Scientist: Which surface of the target does this binder cover?

Colleague: The target is a pentapeptide repeat-containing protein from Nostoc piscinale, possibly just one domain of it. The binder, a nanobody, covers loops at its C-terminal end, where hydrophobic side chains lie among polar and charged ones. Every structure and change in binding here is a model's prediction, not a measurement.

Scientist: The target sequence is: MKLPGVNLYRANLQGVNFSFADLSDVNLSEANLQKANLGYADLNNANLLGANLQNANLRGTRLNNANLRGINLENLDISSSRLNKADLSGTNLRNANLSFAELDNADLRGADLRNANLNYASLRNIKTDEKTNFEGAKIKNTSW

The starting nanobody, numbered sequentially rather than by an antibody scheme, is: EVQLVESGGGLVQAGGSLRLSCVASGIIIKNRPMAWYRQPPGNERDWVATIVYSGTSYADSVKGRFTVSRDNAKNTLYLQMNSLEPEDTATYYCWDHAKQIWGQGTLVTVSS

Folding the sequences together gives this model.
């Protein structure tokens, strides 16, 4: 499925199967993506500001340069995803599975990564601040 | 004002050991995500080791030879460097992720 650049602002996409979809450059701001399958989808450069991703599958999803500012990703499977240069500032990543993810140059200022799994992830040149919380995060073989 | 001051560099023969220190002031380093980087002569700054709370992670080129640790009572981050090779020659920098600040660096030269 190819929907690059489509405007899906505030769309109701609950439970949608977008696995392997081309959603590059889409506007998904304020969209309802609860229980959506975005596994291995291309969401590079997507705007997800204010989107609801509760219970979504983000495994292997490409999210380079995506805007994910302030959203709740708690407990989600984001393993093997590509998040290079993503805006993850202020996100809730508690208990998220980010194993094998690429987060190079990502903005993690204000992000809550408590108990996140970052094993084998790449975190080179990340932006952090005093609010960024890595307490309990797993960092086996994590690159910084 | 936050400052990181590295020390312990010097000239060492291949196979030798050094311990680098990074004394912090203006912050309390306990539980802070901190790192060591190095800049070989004429090259870009490369990541060496990170400590986050009690977890540690190492670049492949130093695994098994280098150990990052900290002494909270002395507010000091350490890098123990064993089995040094000429390729380890660099200026070593301490980094605090939360403040995103560097120390001034300490030069390590490993002779063959």
């Amino acid at each position: 499925m190819k929907l690059p650049g489509v405007n899906l602002y505030r769309a109701n996409l609950q439970g949608v199967n977008f696995s392997f979809a081309d959603l590059s450059d889409v506007n998904l701001s304020e969209a309802n993506l609860q229980k959506a399958n975005l596994g291995y989808a291309d969401l590079n450069n997507a705007n997800l500001l204010g989107a609801n991703l509760q219970n979504a599958n983000l495994r292997g999803t490409r999210l380079n340069n995506a805007n994910l500012r302030g959203i709740n990703l708690e407990n989600l499977d984001i393993s093997s995803s590509r998040l290079n240069k993503a805006d993850l500032s202020g996100t809730n990543l508690r208990n998220a599975n980010l194993s094998f993810a690429e987060l190079d140059n990502a903005d993690l200022r204000g992000a809550d990564l408590r108990n996140a799994n970052l094993n084998y992830a790449s975190l080179r040149n990340i932006k952090t601040d005093e609010k960024t919380n890595f307490e309990g995060a797993k960092i086996k073989n994590t690159s910084w | 004002e936050v400052q990181l001051v590295e020390s312990g560099g010097g000239l060492v023969q291949a196979g030798g050991s050094l311990r680098l220190s990074c004394v912090a002031s203006g912050i309390i380093i306990k539980n802070r995500p901190m790192a060591w980087y190095r800049q070989p002569p004429g090259n870009e700054r490369d990541w060496v080791a990170t400590i986050v709370y009690s977890g540690t992670s190492y670049a492949d080129s130093v695994k098994g030879r280098f150990t990052v640790s900290r002494d909270n009572a002395k507010n000091t981050l350490y890098l123990q460097m064993n089995s040094l090779e000429p390729e380890d020659t660099a200026t070593y920098y301490c980094w605090d992720h939360a403040k995103q600040i560097w120390g001034q660096g300490t030069l390590v030269t490993v002779s063959s």

That is our working design. What do Y to E at position 53 in CDR2 and A to R at position 98 in CDR3 do?

Colleague: Predicted affinity is much lower, with no reliable pose. The binder's Y53 hydrogen bonds to the target's N133 and packs on F134 and E135, while its A98 rests on E130. Glutamate removes the ring and may repel E135, but either edit could be responsible.

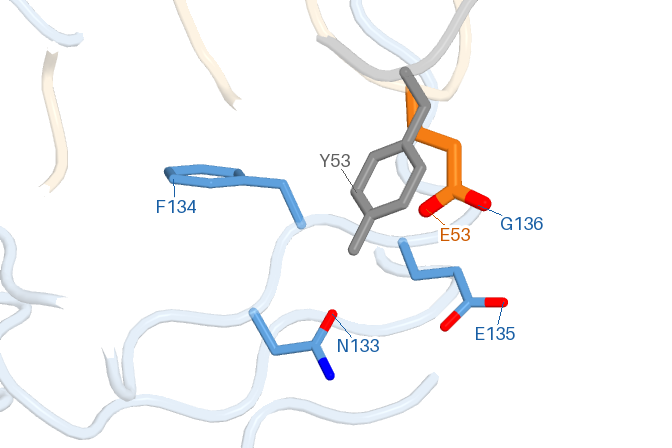
Y to E at position 53, overlaid on the earlier pose near N133, F134 and E135, with old side chains gray, new ones orange and target residues blue. Here and below, any dashes link polar atoms that lie close in one sampled model; some don't hold up in repeat predictions, and the text doesn't count them.

Scientist: What about Y to E at position 53 with S to D at position 57, also in CDR2?

Colleague: This candidate is expected to be a far weaker binder, and its placement is uncertain. In the working design, S57 packs on the target's I139 and hydrogen bonds to the T142 backbone. Both edits add negative charge to one loop.

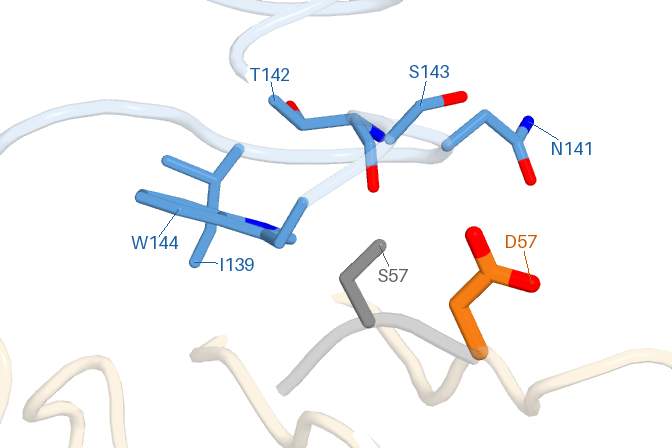
S to D at position 57, beside the target's I139, N141 and T142.

Scientist: And P to I at position 33 in CDR1, Y to E at position 53 and G to S at position 55 in CDR2?

Colleague: The set is predicted to be strongly deleterious, again without a trustworthy pose. The binder's P33 lies on the target's F134, and G55 only grazes I139. Glutamate at 53 is common to the candidates so far, making it a suspect.

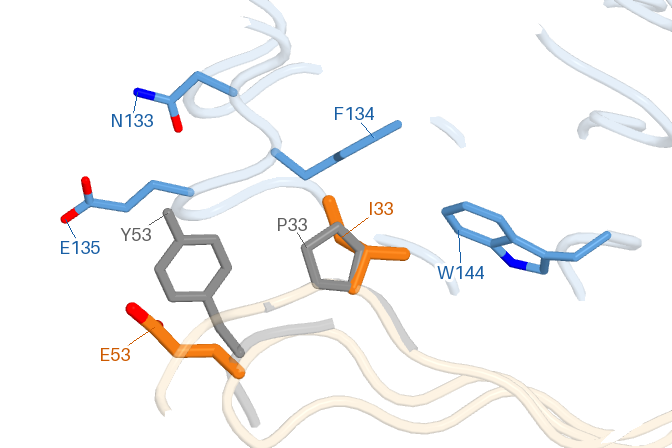
Y to E at position 53 and P to I at position 33, overlaid on the earlier pose near the target's F134, E135 and W144.

Scientist: How about S to D at position 57 with H to N at position 97 in CDR3?

Colleague: Predicted affinity is far lower. D57 packs on the target's I139 and K140 and bonds to the N141 backbone instead of T142. N97 still touches W144 but trades a hydrogen bond with T128 for one with the L123 backbone. The binder shifts, gaining some packing but losing its R32 salt bridge to E130 and its framework W47 contacts with S143 and W144.

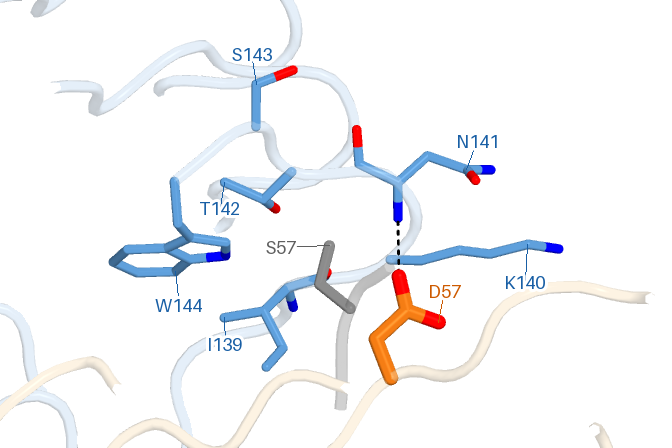
S to D at position 57, with the target's I139, K140, N141 and T142.

Scientist: Take P to E at position 33 and, in CDR3, K to R at position 99 and Q to L at position 100.

Colleague: That is expected to be a much weaker binder, with no dependable pose. Originally K99 forms a salt bridge with the target's E130, and Q100 bonds to the I126 backbone. Leucine's side chain cannot hydrogen bond, and glutamate may suit the nonpolar F134 poorly.

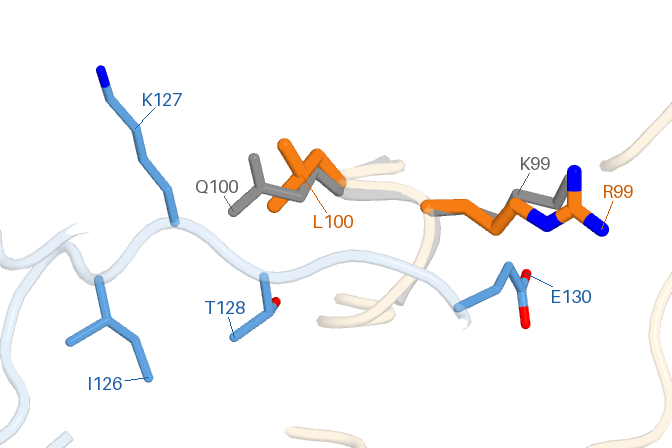
Q to L at position 100 and K to R at position 99, overlaid on the earlier pose near the target's I126 and E130.

Scientist: What of G to S at position 55 with S to D at position 57?

Colleague: The pair is predicted to be deleterious. S55 adds a hydrogen bond to the target's A137 backbone and packs on I139, while D57 again reaches K140 and N141. But the binder shifts and loses the same R32 and W47 contacts, which may outweigh those gains.

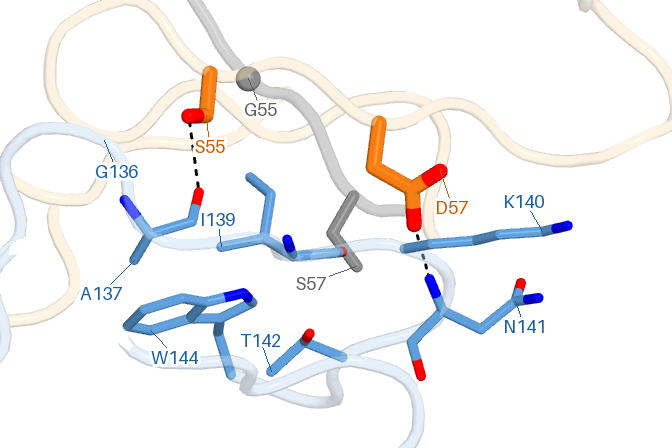
S to D at position 57 and G to S at position 55, beside the target's A137, I139, K140 and N141.

Scientist: Suppose we combine P to Y at position 33, T to I at position 50 in CDR2 and S to P at position 57?

Colleague: Predicted affinity is much lower, and the binding geometry is unresolved. The binder's T50 packs on the target's W144. Bulkier residues at 33 and 50 might crowd F134 and W144, while proline removes the hydrogen-bond donors at 57.

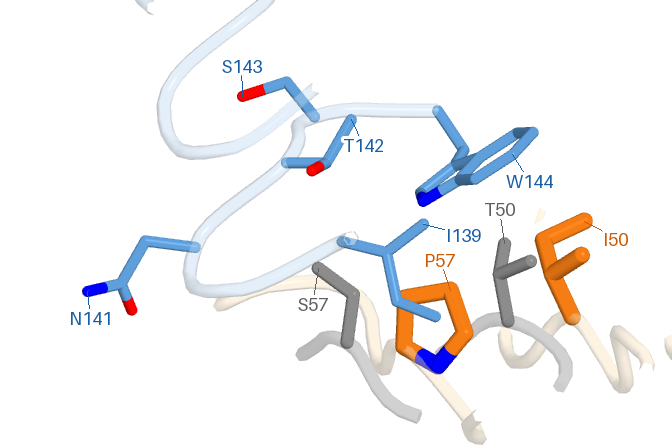
S to P at position 57 and T to I at position 50, near the target's I139, T142 and W144.

Scientist: And within CDR1, R to G at position 32 with P to L at position 33?

Colleague: Together they are predicted to be highly deleterious, leaving the pose in doubt. Glycine cannot keep the salt bridge to the target's E130, and replacing the proline on F134 as well may loosen the loop.

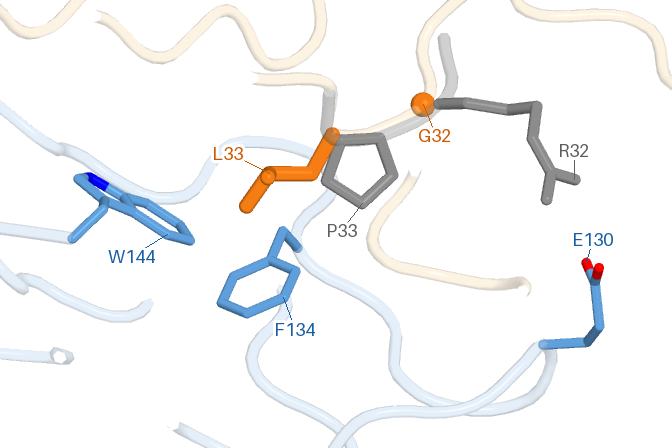
P to L at position 33 and R to G at position 32, overlaid on the earlier pose near the target's E130 and F134.

Scientist: What happens with P to I at position 33, G to S at position 55 and S to D at position 57?

Colleague: This candidate is expected to be a stronger binder, and all three edits enter the working design. I33 packs on the target's F134 and W144, S55 bonds to the A137 backbone, and D57 to the N141 backbone. The R32 and W47 contacts go, but the binder's Y53 gains a bond to the T132 backbone and its W95 packs on W144. The same candidate with proline at 33 loses predicted affinity, so isoleucine makes the difference here, perhaps by fitting both aromatic rings better in the shifted pose.

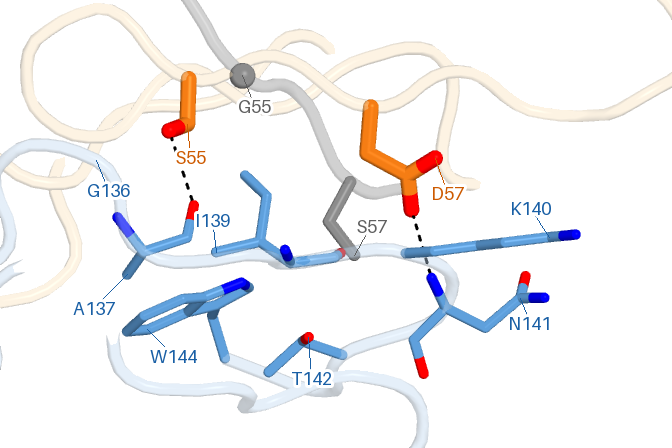
S to D at position 57 and G to S at position 55, with the target's A137, I139, K140 and N141.

Scientist: From there, what about H to N at position 97 and A to R at position 98?

Colleague: Predicted affinity is higher, and both join the working design. N97 gives up histidine's bond to the target's L123 backbone and only brushes I126, T128 and W144. Where A98 hardly reaches T128, R98 packs on T128 and D129, bonding to the former and to the latter's backbone. Arginine's reach and charge plausibly suit this acidic stretch, though neither edit is tested alone.

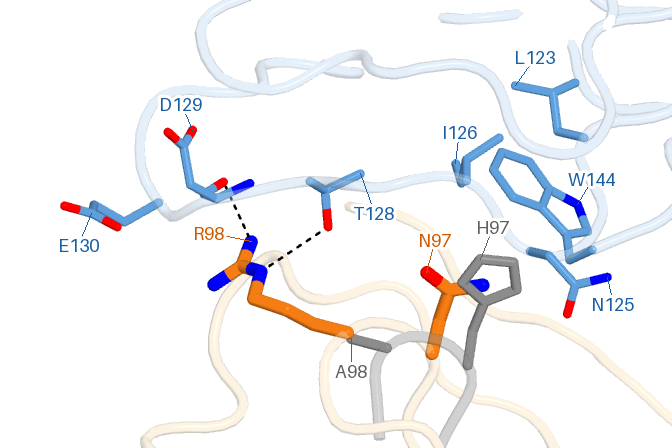
H to N at position 97 and A to R at position 98, near the target's I126, T128, D129 and W144.

Scientist: Then D to S at position 57 with R to V at position 98?

Colleague: That is expected to be a far weaker binder, with no credible pose. Serine removes the negative charge near the target's K140, and valine's side chain cannot reproduce arginine's hydrogen bonding around T128 and D129.

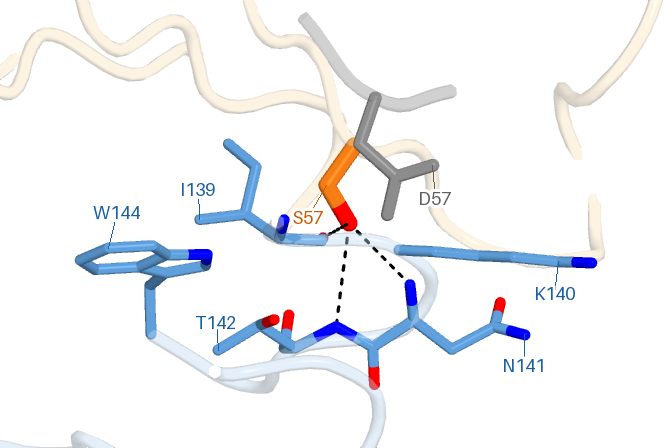
D to S at position 57, beside the target's I139, K140 and N141.

Scientist: How do I to L at position 33 and S to L at position 55 fare?

Colleague: Predicted affinity is much lower, and the model cannot place the binder reliably. Leucine branches differently from isoleucine, which may matter against the target's F134 and W144. At 55 it puts bulk where a small serine bonds to A137.

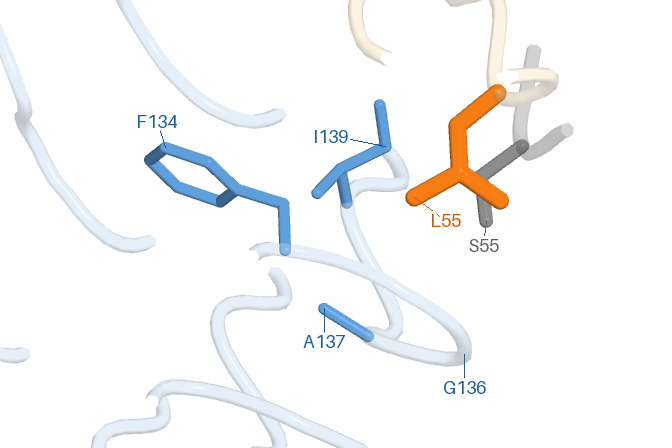
S to L at position 55, near the target's A137 and I139.

Scientist: And Y to I at position 53 with D to E at position 57?

Colleague: These are predicted to be strongly deleterious. I53 still packs on the target's F134 and E135 but loses the bonds to T132 and N133. The longer E57 stays on I139 and K140 but misses the N141 backbone. Packing and charge alone seem insufficient.

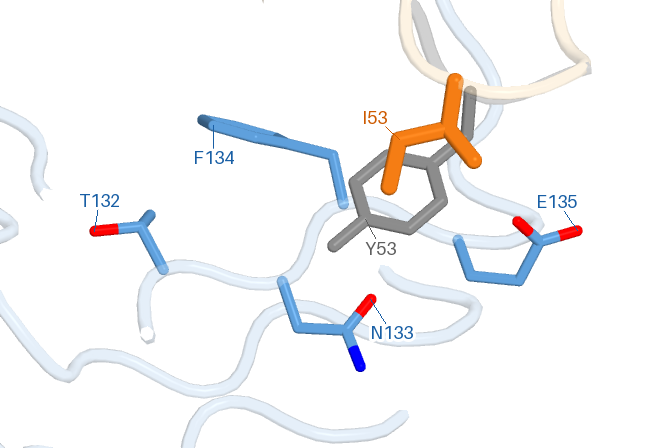
Y to I at position 53, with the target's T132, N133, F134 and E135.

Scientist: What about S to A at position 55 and R to N at position 98?

Colleague: Predicted affinity is far lower. A55 keeps its packing on the target's I139 but loses the A137 bond. The shorter N98 bonds to T128 but no longer reaches D129. Either loss could contribute.

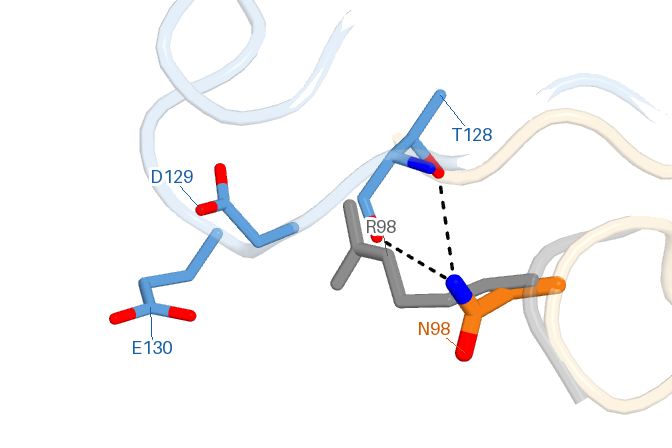
R to N at position 98, beside the target's T128 and D129.

Scientist: Consider Y to R at position 53, N to H at position 97 and R to K at position 98.

Colleague: This candidate is expected to be a much weaker binder. R53 keeps tyrosine's packing and its bond to the target's T132, but not the bond to N133. H97 regains the L123 bond. K98 bonds only to the T128 backbone, suggesting that positive charge alone does not replace arginine.

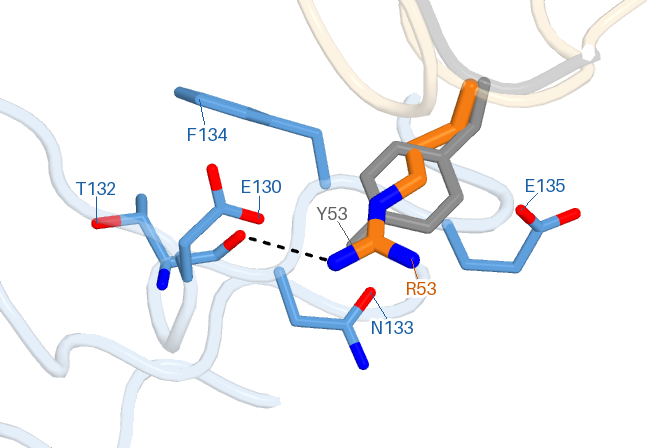
Y to R at position 53, near the target's T132, N133, F134 and E135.

Scientist: What of Y to E at position 53, D to S at position 57 and R to V at position 98?

Colleague: The combination is predicted to be severely deleterious, and its pose is unreliable. It replaces residues that bond to the target's N133, N141 and T128. The last two edits already lower predicted affinity greatly as a pair, so this says little about glutamate.

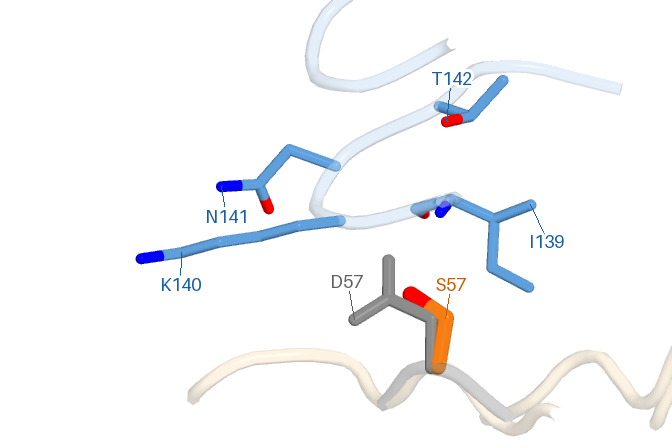
D to S at position 57, overlaid on the earlier pose near the target's I139, K140 and N141.

Scientist: And Y to L at position 53 with D to E at position 57?

Colleague: Predicted affinity is much lower, with no settled pose. Leucine lacks tyrosine's ring and hydroxyl for engaging the target's T132 to E135, and the longer glutamate may again miss N141.

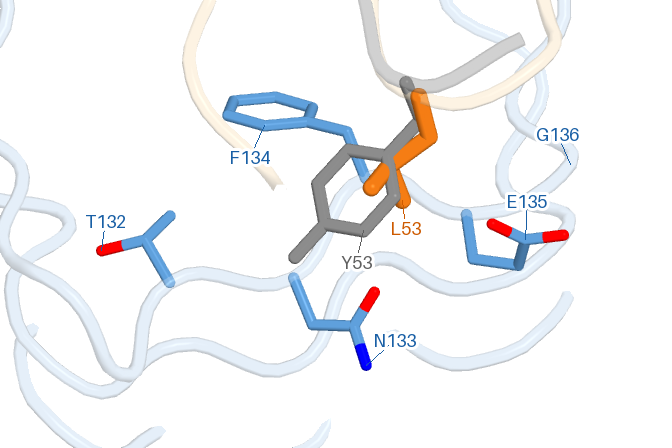
Y to L at position 53, beside the target's T132, N133, F134 and E135.

Scientist: How about Y to E at position 53 with D to S at position 57?

Colleague: A far weaker binder is expected, its position uncertain. Even with R98 retained, the edits take an acid away from the target's K140 and put one near E135, plausibly unfavorable at both sites.

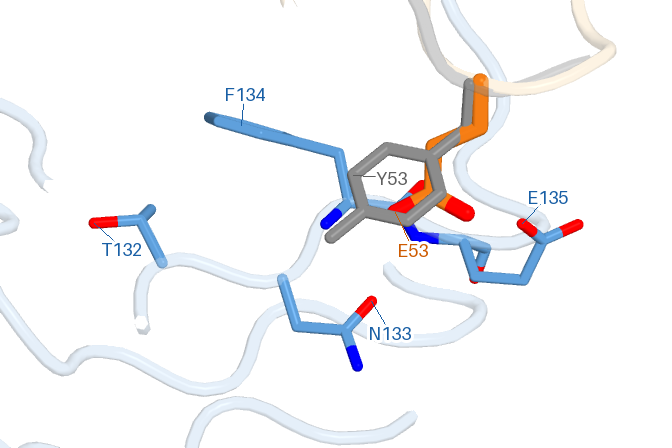
Y to E at position 53, overlaid on the earlier pose near the target's N133, F134 and E135.

Scientist: Which design is best overall?

Colleague: The working design carrying I33, S55, D57, N97 and R98. Its predicted affinity is much higher than the starting design's, and its modelled interface is confident.

Its sequence is: EVQLVESGGGLVQAGGSLRLSCVASGIIIKNRIMAWYRQPPGNERDWVATIVYSSTDYADSVKGRFTVSRDNAKNTLYLQMNSLEPEDTATYYCWDNRKQIWGQGTLVTVSS

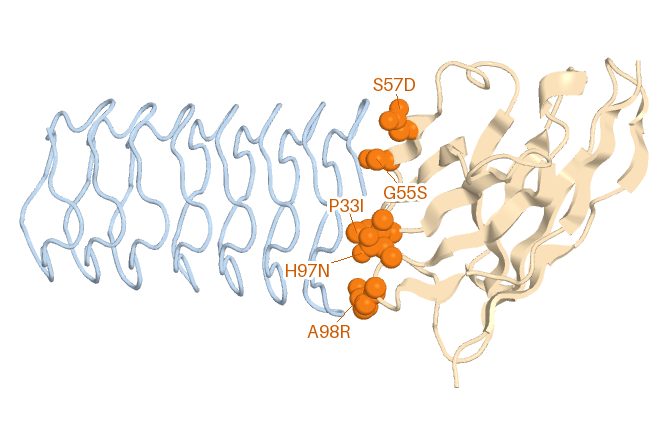
The final complex, with the target pale blue, the binder pale orange and side chains that differ from the start as orange spheres.

Scientist: So what does this target want from a binder?

Colleague: The predictions favor nonpolar packing on the target's F134, I139 and W144, supplied by the binder's I33, T50, V52 and W95, with hydrogen bonds around it. They favor tyrosine at 53 for T132 and N133, serine at 54 for E135, a small hydroxyl at 55 for A137, a short acid at 57 for K140 and N141, and arginine at 98 for T128 and D129. The edits at 55 and 57 help only in combinations that include I33.

They disfavor candidates that replace Y53, put leucine at 33, lengthen D57, or shorten R98. Since those edits always come with others, their individual costs remain uncertain.